Q: What are the two sequences?

A: The target is a DUF1817 domain-containing protein from Cyanobacteriota: MTRDAFLAWCHPDLLEERLLHASALWQVRAALAASAADVPPPSRWPLSAFEWGGCQLAIASARAAEARPASFRLGERSLRAQLFCLLVPGELVSEAEAIDPLDPRQWRFWLVPFHQLHPERQSIGLSALMRAHGAGLIHEDLAAALHALVP

The starting design is a 70-residue minibinder: SKMAEMMKEAARFAKENNDLDFLYFLYYIAKEQYEAAKEKSNDHDDDAEEEEKEYKALLDLIEEAIEELQ

In silico complex, binder last:
Amino acid sequence: MTRDAFLAWCHPDLLEERLLHASALWQVRAALAASAADVPPPSRWPLSAFEWGGCQLAIASARAAEARPASFRLGERSLRAQLFCLLVPGELVSEAEAIDPLDPRQWRFWLVPFHQLHPERQSIGLSALMRAHGAGLIHEDLAAALHALVP
Amino acid sequence: SKMAEMMKEAARFAKENNDLDFLYFLYYIAKEQYEAAKEKSNDHDDDAEEEEKEYKALLDLIEEAIEELQ
């Protein structure tokens, strides 16, 4: 079964929470690998965190949907930072555009040190995230942000 | 399960075509499915225990393929 055949077969499942998160992990790894960074192998990454530059970073994912506002659970506060990964249908969603978790252009990212997040917060909604931390990074800028976080 | 069987076939094809990037993708999917099944099997769900074993074997298969291509 080819890559394209498999993806066409499983596409609806990729939008479900767990497989969406697998896609987010893959997008983050792809961004780091493109920068020729030393990227930890998949077997070292727990699903809710990853190691980068001698630190551990929390990772959360969500999908923008009209009927359900995006929200993120925060990871362990002892970690260096929280990475938020949002799947957004193309920049201006049209009836002709397909949602594709494997398209890096359909993702936005926020990388926020935990000391900048409210100490008692366990989750954050997309609107609050954007008000506090802006519109998010495109995939092309993710590796630079990760390098800037850890010297 | 049907997902695990399709992933095995996709992983075999990816290995034959040296598609390391897609093997990493399949690994992340298999890992999510393994953890989901493991959560359910902690409640003594027999179907979840079989699914857990199935995805554990799939993770090993994909990991071996990744190592062979590196």
């Amino acid at each position: 079964m080819t890559r394209d055949a498999f993806l066409a077969w499983c596409h609806p499942d990729l939008l479900e929470e767990r497989l969406l998160h697998a896609s987010a992990l893959w997008q983050v790894r792809a961004a780091l690998a493109a920068s020729a960074a030393d990227v930890p192998p998949p077997s070292r990454w727990p699903l809710s965190a990853f190691e980068w530059g001698g630190c551990q970073l929390a990772i959360a994912s969500a999908r923008a949907a009209e009927a359900r506002p995006a929200s993120f659970r925060l990871g362990e506060r002892s970690l260096r930072a929280q990475l938020f990964c949002l799947l957004v249908p193309g920049e201006l969603v049209s009836e002709a555009e397909a949602i594709d978790p494997l398209d890096p252009r359909q993702w936005r990212f926020w990388l926020v040190p935990f000391h900048q997040l409210h100490p008692e917060r366990q989750s954050i909604g997309l609107s609050a995230l954007m008000r506090a931390h802006g519109a998010g990074l495109i995939h092309e800028d993710l590796a630079a942000a990760l390098h800037a976080l850890v010297p | 399960s049907k997902m695990a069987e399709m992933m095995k076939e996709a992983a075999r094809f990816a290995k034959e075509n040296n598609d390391l990037d897609f093997l990493y993708f399949l690994y992340y999917i298999a890992k999510e499915q393994y953890e989901a099944a493991k959560e359910k099997s902690n409640d003594h769900d027999d179907d979840a225990e079989e699914e857990e074993k199935e995805y554990k074997a799939l993770l090993d298969l994909i990991e071996e393929a990744i190592e062979e291509l590196q």

Q: Where does the binder sit?

A: Its first helix lies against target M1, T2, F6 and W9. Its second runs past target R3, the helical stretch from R18 to R29, and loop residues including P42 and L47. Every structure and binding outcome here is a prediction, with no measured affinity behind it.

Q: What does the swap E35->I do in the binder's second helix?

A: E35 rests against target L47. Predicted binding is essentially unchanged, so the start remains the running best. Isoleucine keeps that contact, and its greater hydrophobicity seems to add nothing.

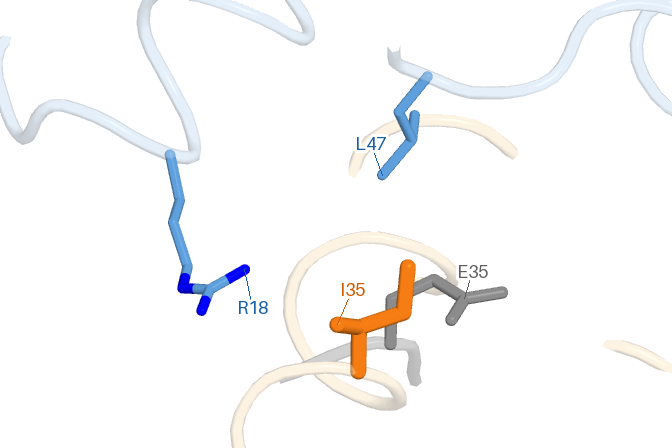
E35->I near target R18 and L47, with the old side chain gray, the new one orange and target residues blue. The close-ups each come from a single predicted structure, whose polar contacts are dashed; the description keeps to bonds found in a majority of the models.

Q: And L26->H, in the same helix?

A: L26 touches target F6. The mutant scores far below the running best and cannot be placed reliably on the target. A polar ring probably suits this greasy spot poorly.

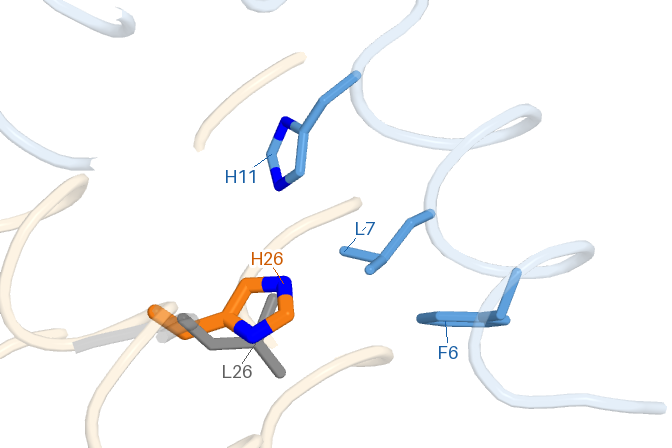
L26->H with target F6, L7 and H11.

Q: How does M7->Y fare in the first helix?

A: M7 also lies against target F6. Predicted binding holds level, and methionine stays. Tyrosine reaches target W9 as well as F6, but binder K2 and M3 lose contacts, perhaps offsetting the gain.

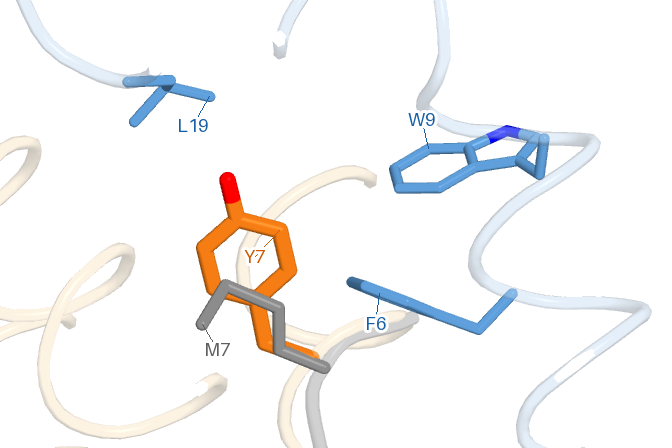
M7->Y with target F6, W9 and L19.

Q: What about M3->T, one turn earlier?

A: M3 spans target F6, W9 and D13. The swap is predicted to weaken binding. Threonine touches only W9, and is probably too short to cover the aromatic patch.

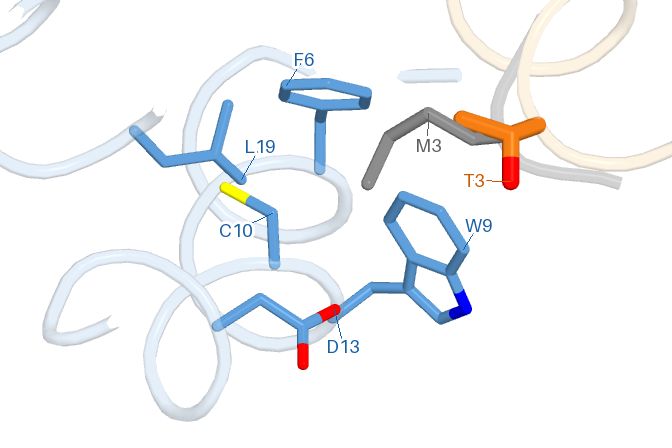
M3->T with target F6, W9 and D13.

Q: What happens with Y27->E in the second helix?

A: Y27 lies against target P42 and S43. This mutant comes out far behind in the prediction. Glutamate forms a salt bridge with target R44 but leaves both former partners. The charge pair apparently cannot replace a ring resting on proline.

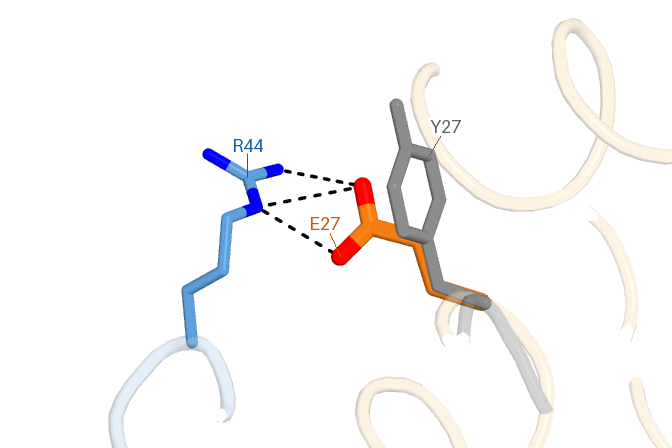
Y27->E with target R44, the old binder laid onto the new pose.

Q: And F22->V, near the start of that helix?

A: F22 sits among target R3, F6 and L7. The swap is predicted to destabilize the complex severely, and no dependable binding arrangement emerges. Valine is hydrophobic, but likely too small to fill the space.

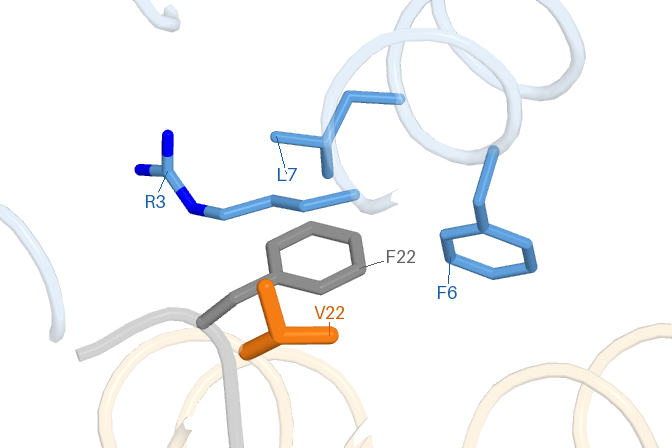
F22->V with target R3, F6 and L7.

Q: What does Y27->R do?

A: It replaces the ring against target P42 and S43 with a positive charge. Predicted binding is greatly diminished, and the binder's placement is uncertain. With both charges faring badly, this loop seems to prefer an uncharged ring.

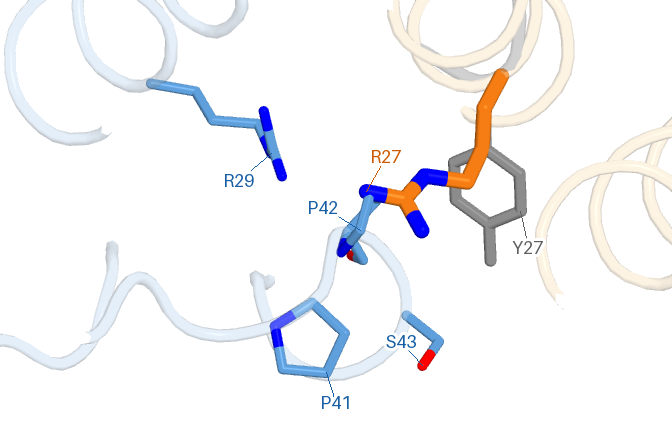
Y27->R laid onto the earlier design's pose, with target R29, P41, P42 and S43.

Q: How about F25->Q, also in the second helix?

A: F25 nestles among target L7, L14, S23, W26 and L102. The mutant scores well below the running best. Glutamine keeps L7 and W26 and hydrogen-bonds to target R3, but loses the rest. A polar amide is probably poor filling for this largely hydrophobic pocket.

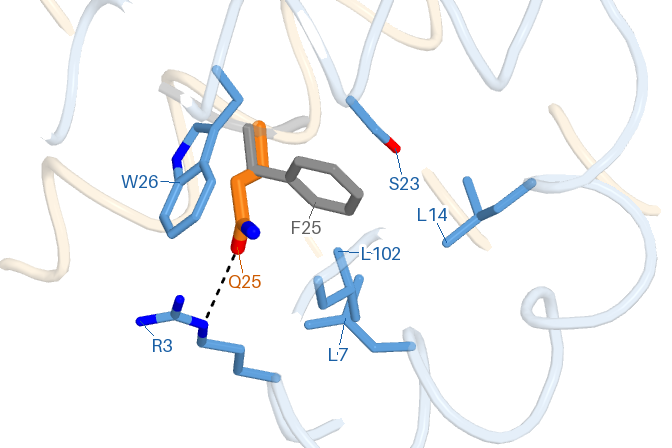
F25->Q with target R3, L7, L14, S23, W26 and L102.

Q: And D21->Q, a turn earlier?

A: D21 forms a salt bridge with target R3, and both touches and hydrogen-bonds to target W26. The swap is predicted to diminish binding. Only a backbone hydrogen bond to W26 survives, suggesting that a short, negative side chain fits better here.

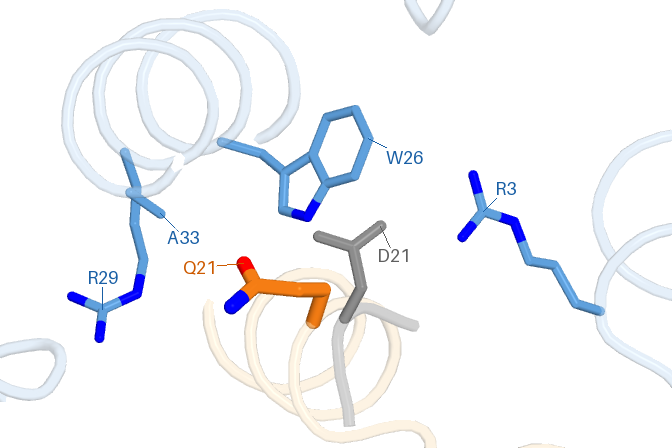
D21->Q with target R3, W26 and R29.

Q: What comes of Y28->K, midway along that helix?

A: Y28 contacts target A22, L25, W26, R29 and P42. Binding is predicted to weaken sharply, with no trustworthy position for the binder. Lysine likely loses the ring's broad contact while bringing charge into a mostly nonpolar site beside an arginine.

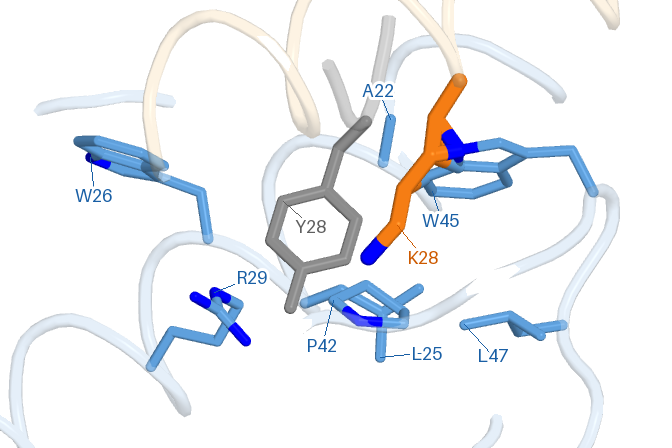
Y28->K with target A22, L25, W26, R29 and P42.

Q: And its neighbor, in Y24->L?

A: Y24 hydrogen-bonds to target R29 and leans on R29 and P42. The mutant comes out behind in the prediction. Leucine retains only P42, probably lacking the reach and flat face to engage the arginine.

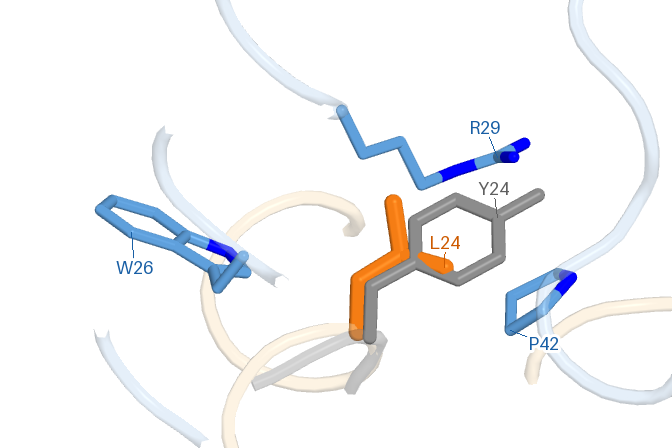
Y24->L with target W26, R29 and P42.

Q: What does A36->G do, late in the second helix?

A: A36 touches target R18. The swap is predicted to strengthen binding, and this mutant becomes the running best. Glycine only grazes R18, and binder Y24 loses its hydrogen bond to target R29. The contacts do not explain the gain, and glycine usually makes helices less stable.

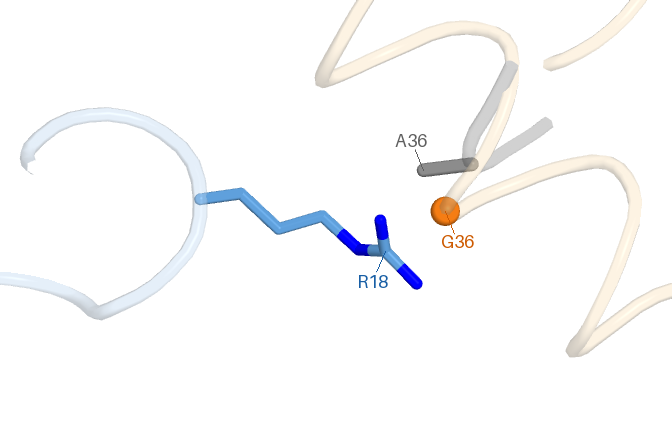
A36->G with target R18.

Q: With G36 in place, how does Y24->W fare?

A: Y24 now rests on target R29 and P42. The mutant scores below the running best. Tryptophan keeps both partners, but binder D21 loses its salt bridge to target R3 and a hydrogen bond to W26. The larger ring may nudge the helix out of position.

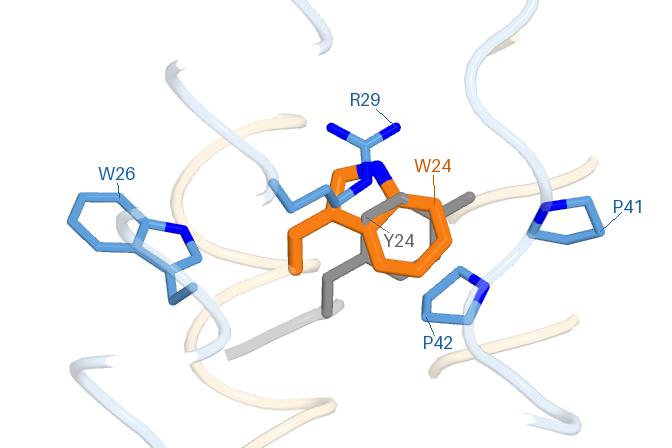
Y24->W with target W26, R29, P41 and P42.

Q: And Y28->F?

A: In the running best, Y28 touches target A22, L25 and W26. Removing its hydroxyl is predicted to boost binding, making this the running best, with both G36 and F28. Phenylalanine keeps those partners and adds target W45, while binder Y24 and Y27 gain hydrogen bonds to the backbone of target P40 and P42, respectively. A purely nonpolar ring may settle in more closely.

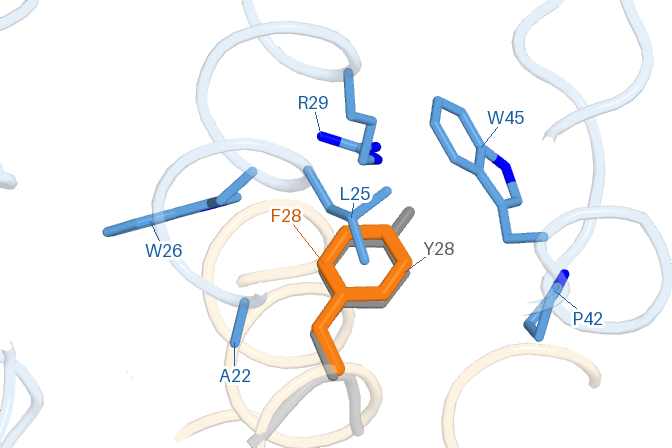
Y28->F with target A22, L25, W26 and W45.

Q: What about M6->R in the first helix?

A: M6 lies against target M1, F6 and W9. The mutant scores about level with the running best and is not kept. Arginine holds the same partners, plausibly through its long aliphatic stem. Binder D21 loses its salt bridges, so those may not be indispensable.

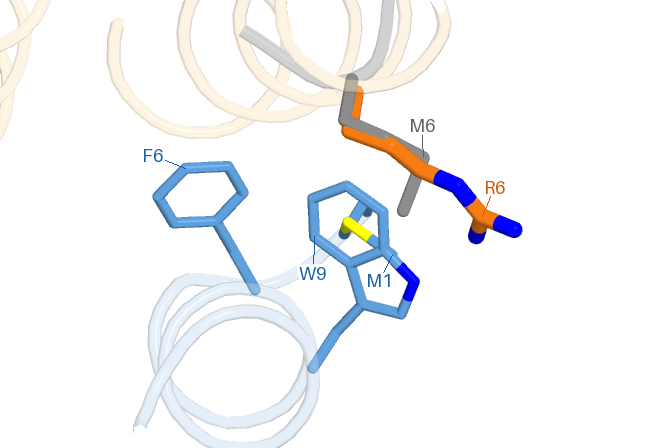
M6->R with target M1, F6 and W9.

Q: How does F22->Y turn out?

A: F22 still contacts target R3, F6 and L7. The added hydroxyl is predicted to destabilize the complex. Tyrosine hydrogen-bonds to the backbone of target M1 and T2 but leaves F6 and L7. As with valine, the likely cost is poorer filling of that hydrophobic space.

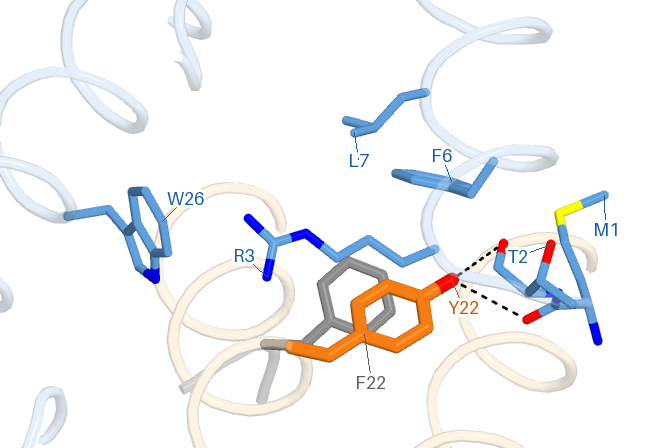
F22->Y with target M1, T2, R3, F6 and L7.

Q: And E32->Y in the second helix?

A: E32 touches target R18, H21 and L47, forming a salt bridge with R18. The mutant falls far behind in the prediction. Tyrosine keeps the same neighbors but cannot pair charges, and binder D21 also loses its bridge to target R3. Negative charge beside R18 probably matters, though added bulk may contribute.

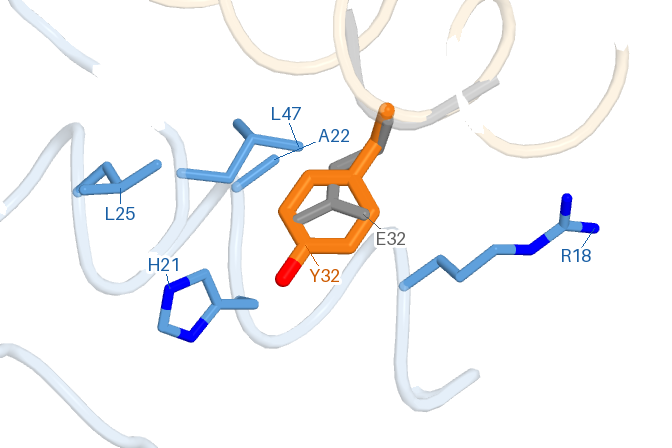
E32->Y with target R18, H21 and L47.

Q: Which design is best overall?

A: The one carrying A36->G and Y28->F, which scores far above the start and has a confidently predicted interface: SKMAEMMKEAARFAKENNDLDFLYFLYFIAKEQYEGAKEKSNDHDDDAEEEEKEYKALLDLIEEAIEELQ

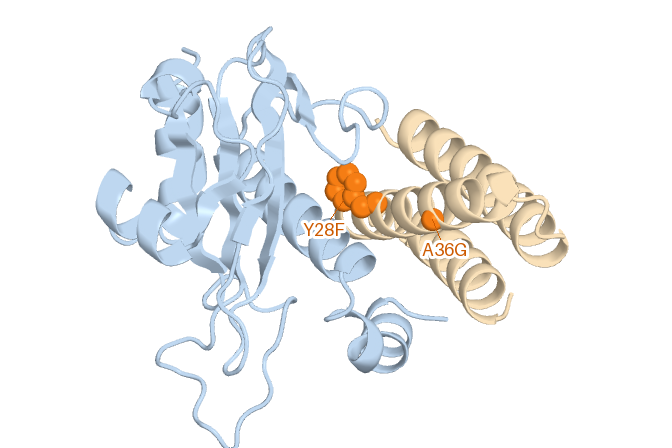
The final complex, with the target pale blue, the binder pale orange and side chains that differ from the start as orange spheres.

Q: What does this target want from a binder?

A: The predictions favor a second helix with a hydrophobic, largely aromatic face. Phenylalanine suits binder position 22 against target F6 and L7, position 25 against L7, W26 and L102, and position 28 against A22, L25, W26 and W45. Leucine at 26 and methionine at 3 help cover target F6, and tyrosines at 24 and 27 suit the loop around target P42.

Acidic side chains are favored at binder 21 and 32, facing target R3 and R18. Glycine is favored over alanine at 36 for unclear reasons, while 6, 7 and 35 tolerate the swaps tried.

The predictions argue against shrinking the hydrophobic anchors, adding polar groups at 22, 25, 26 or 28, charging 27, replacing Y24 with leucine or tryptophan, or neutralizing those two acids. In these mutants, a new hydrogen bond or salt bridge does not make up for an anchor's lost hydrophobic contact.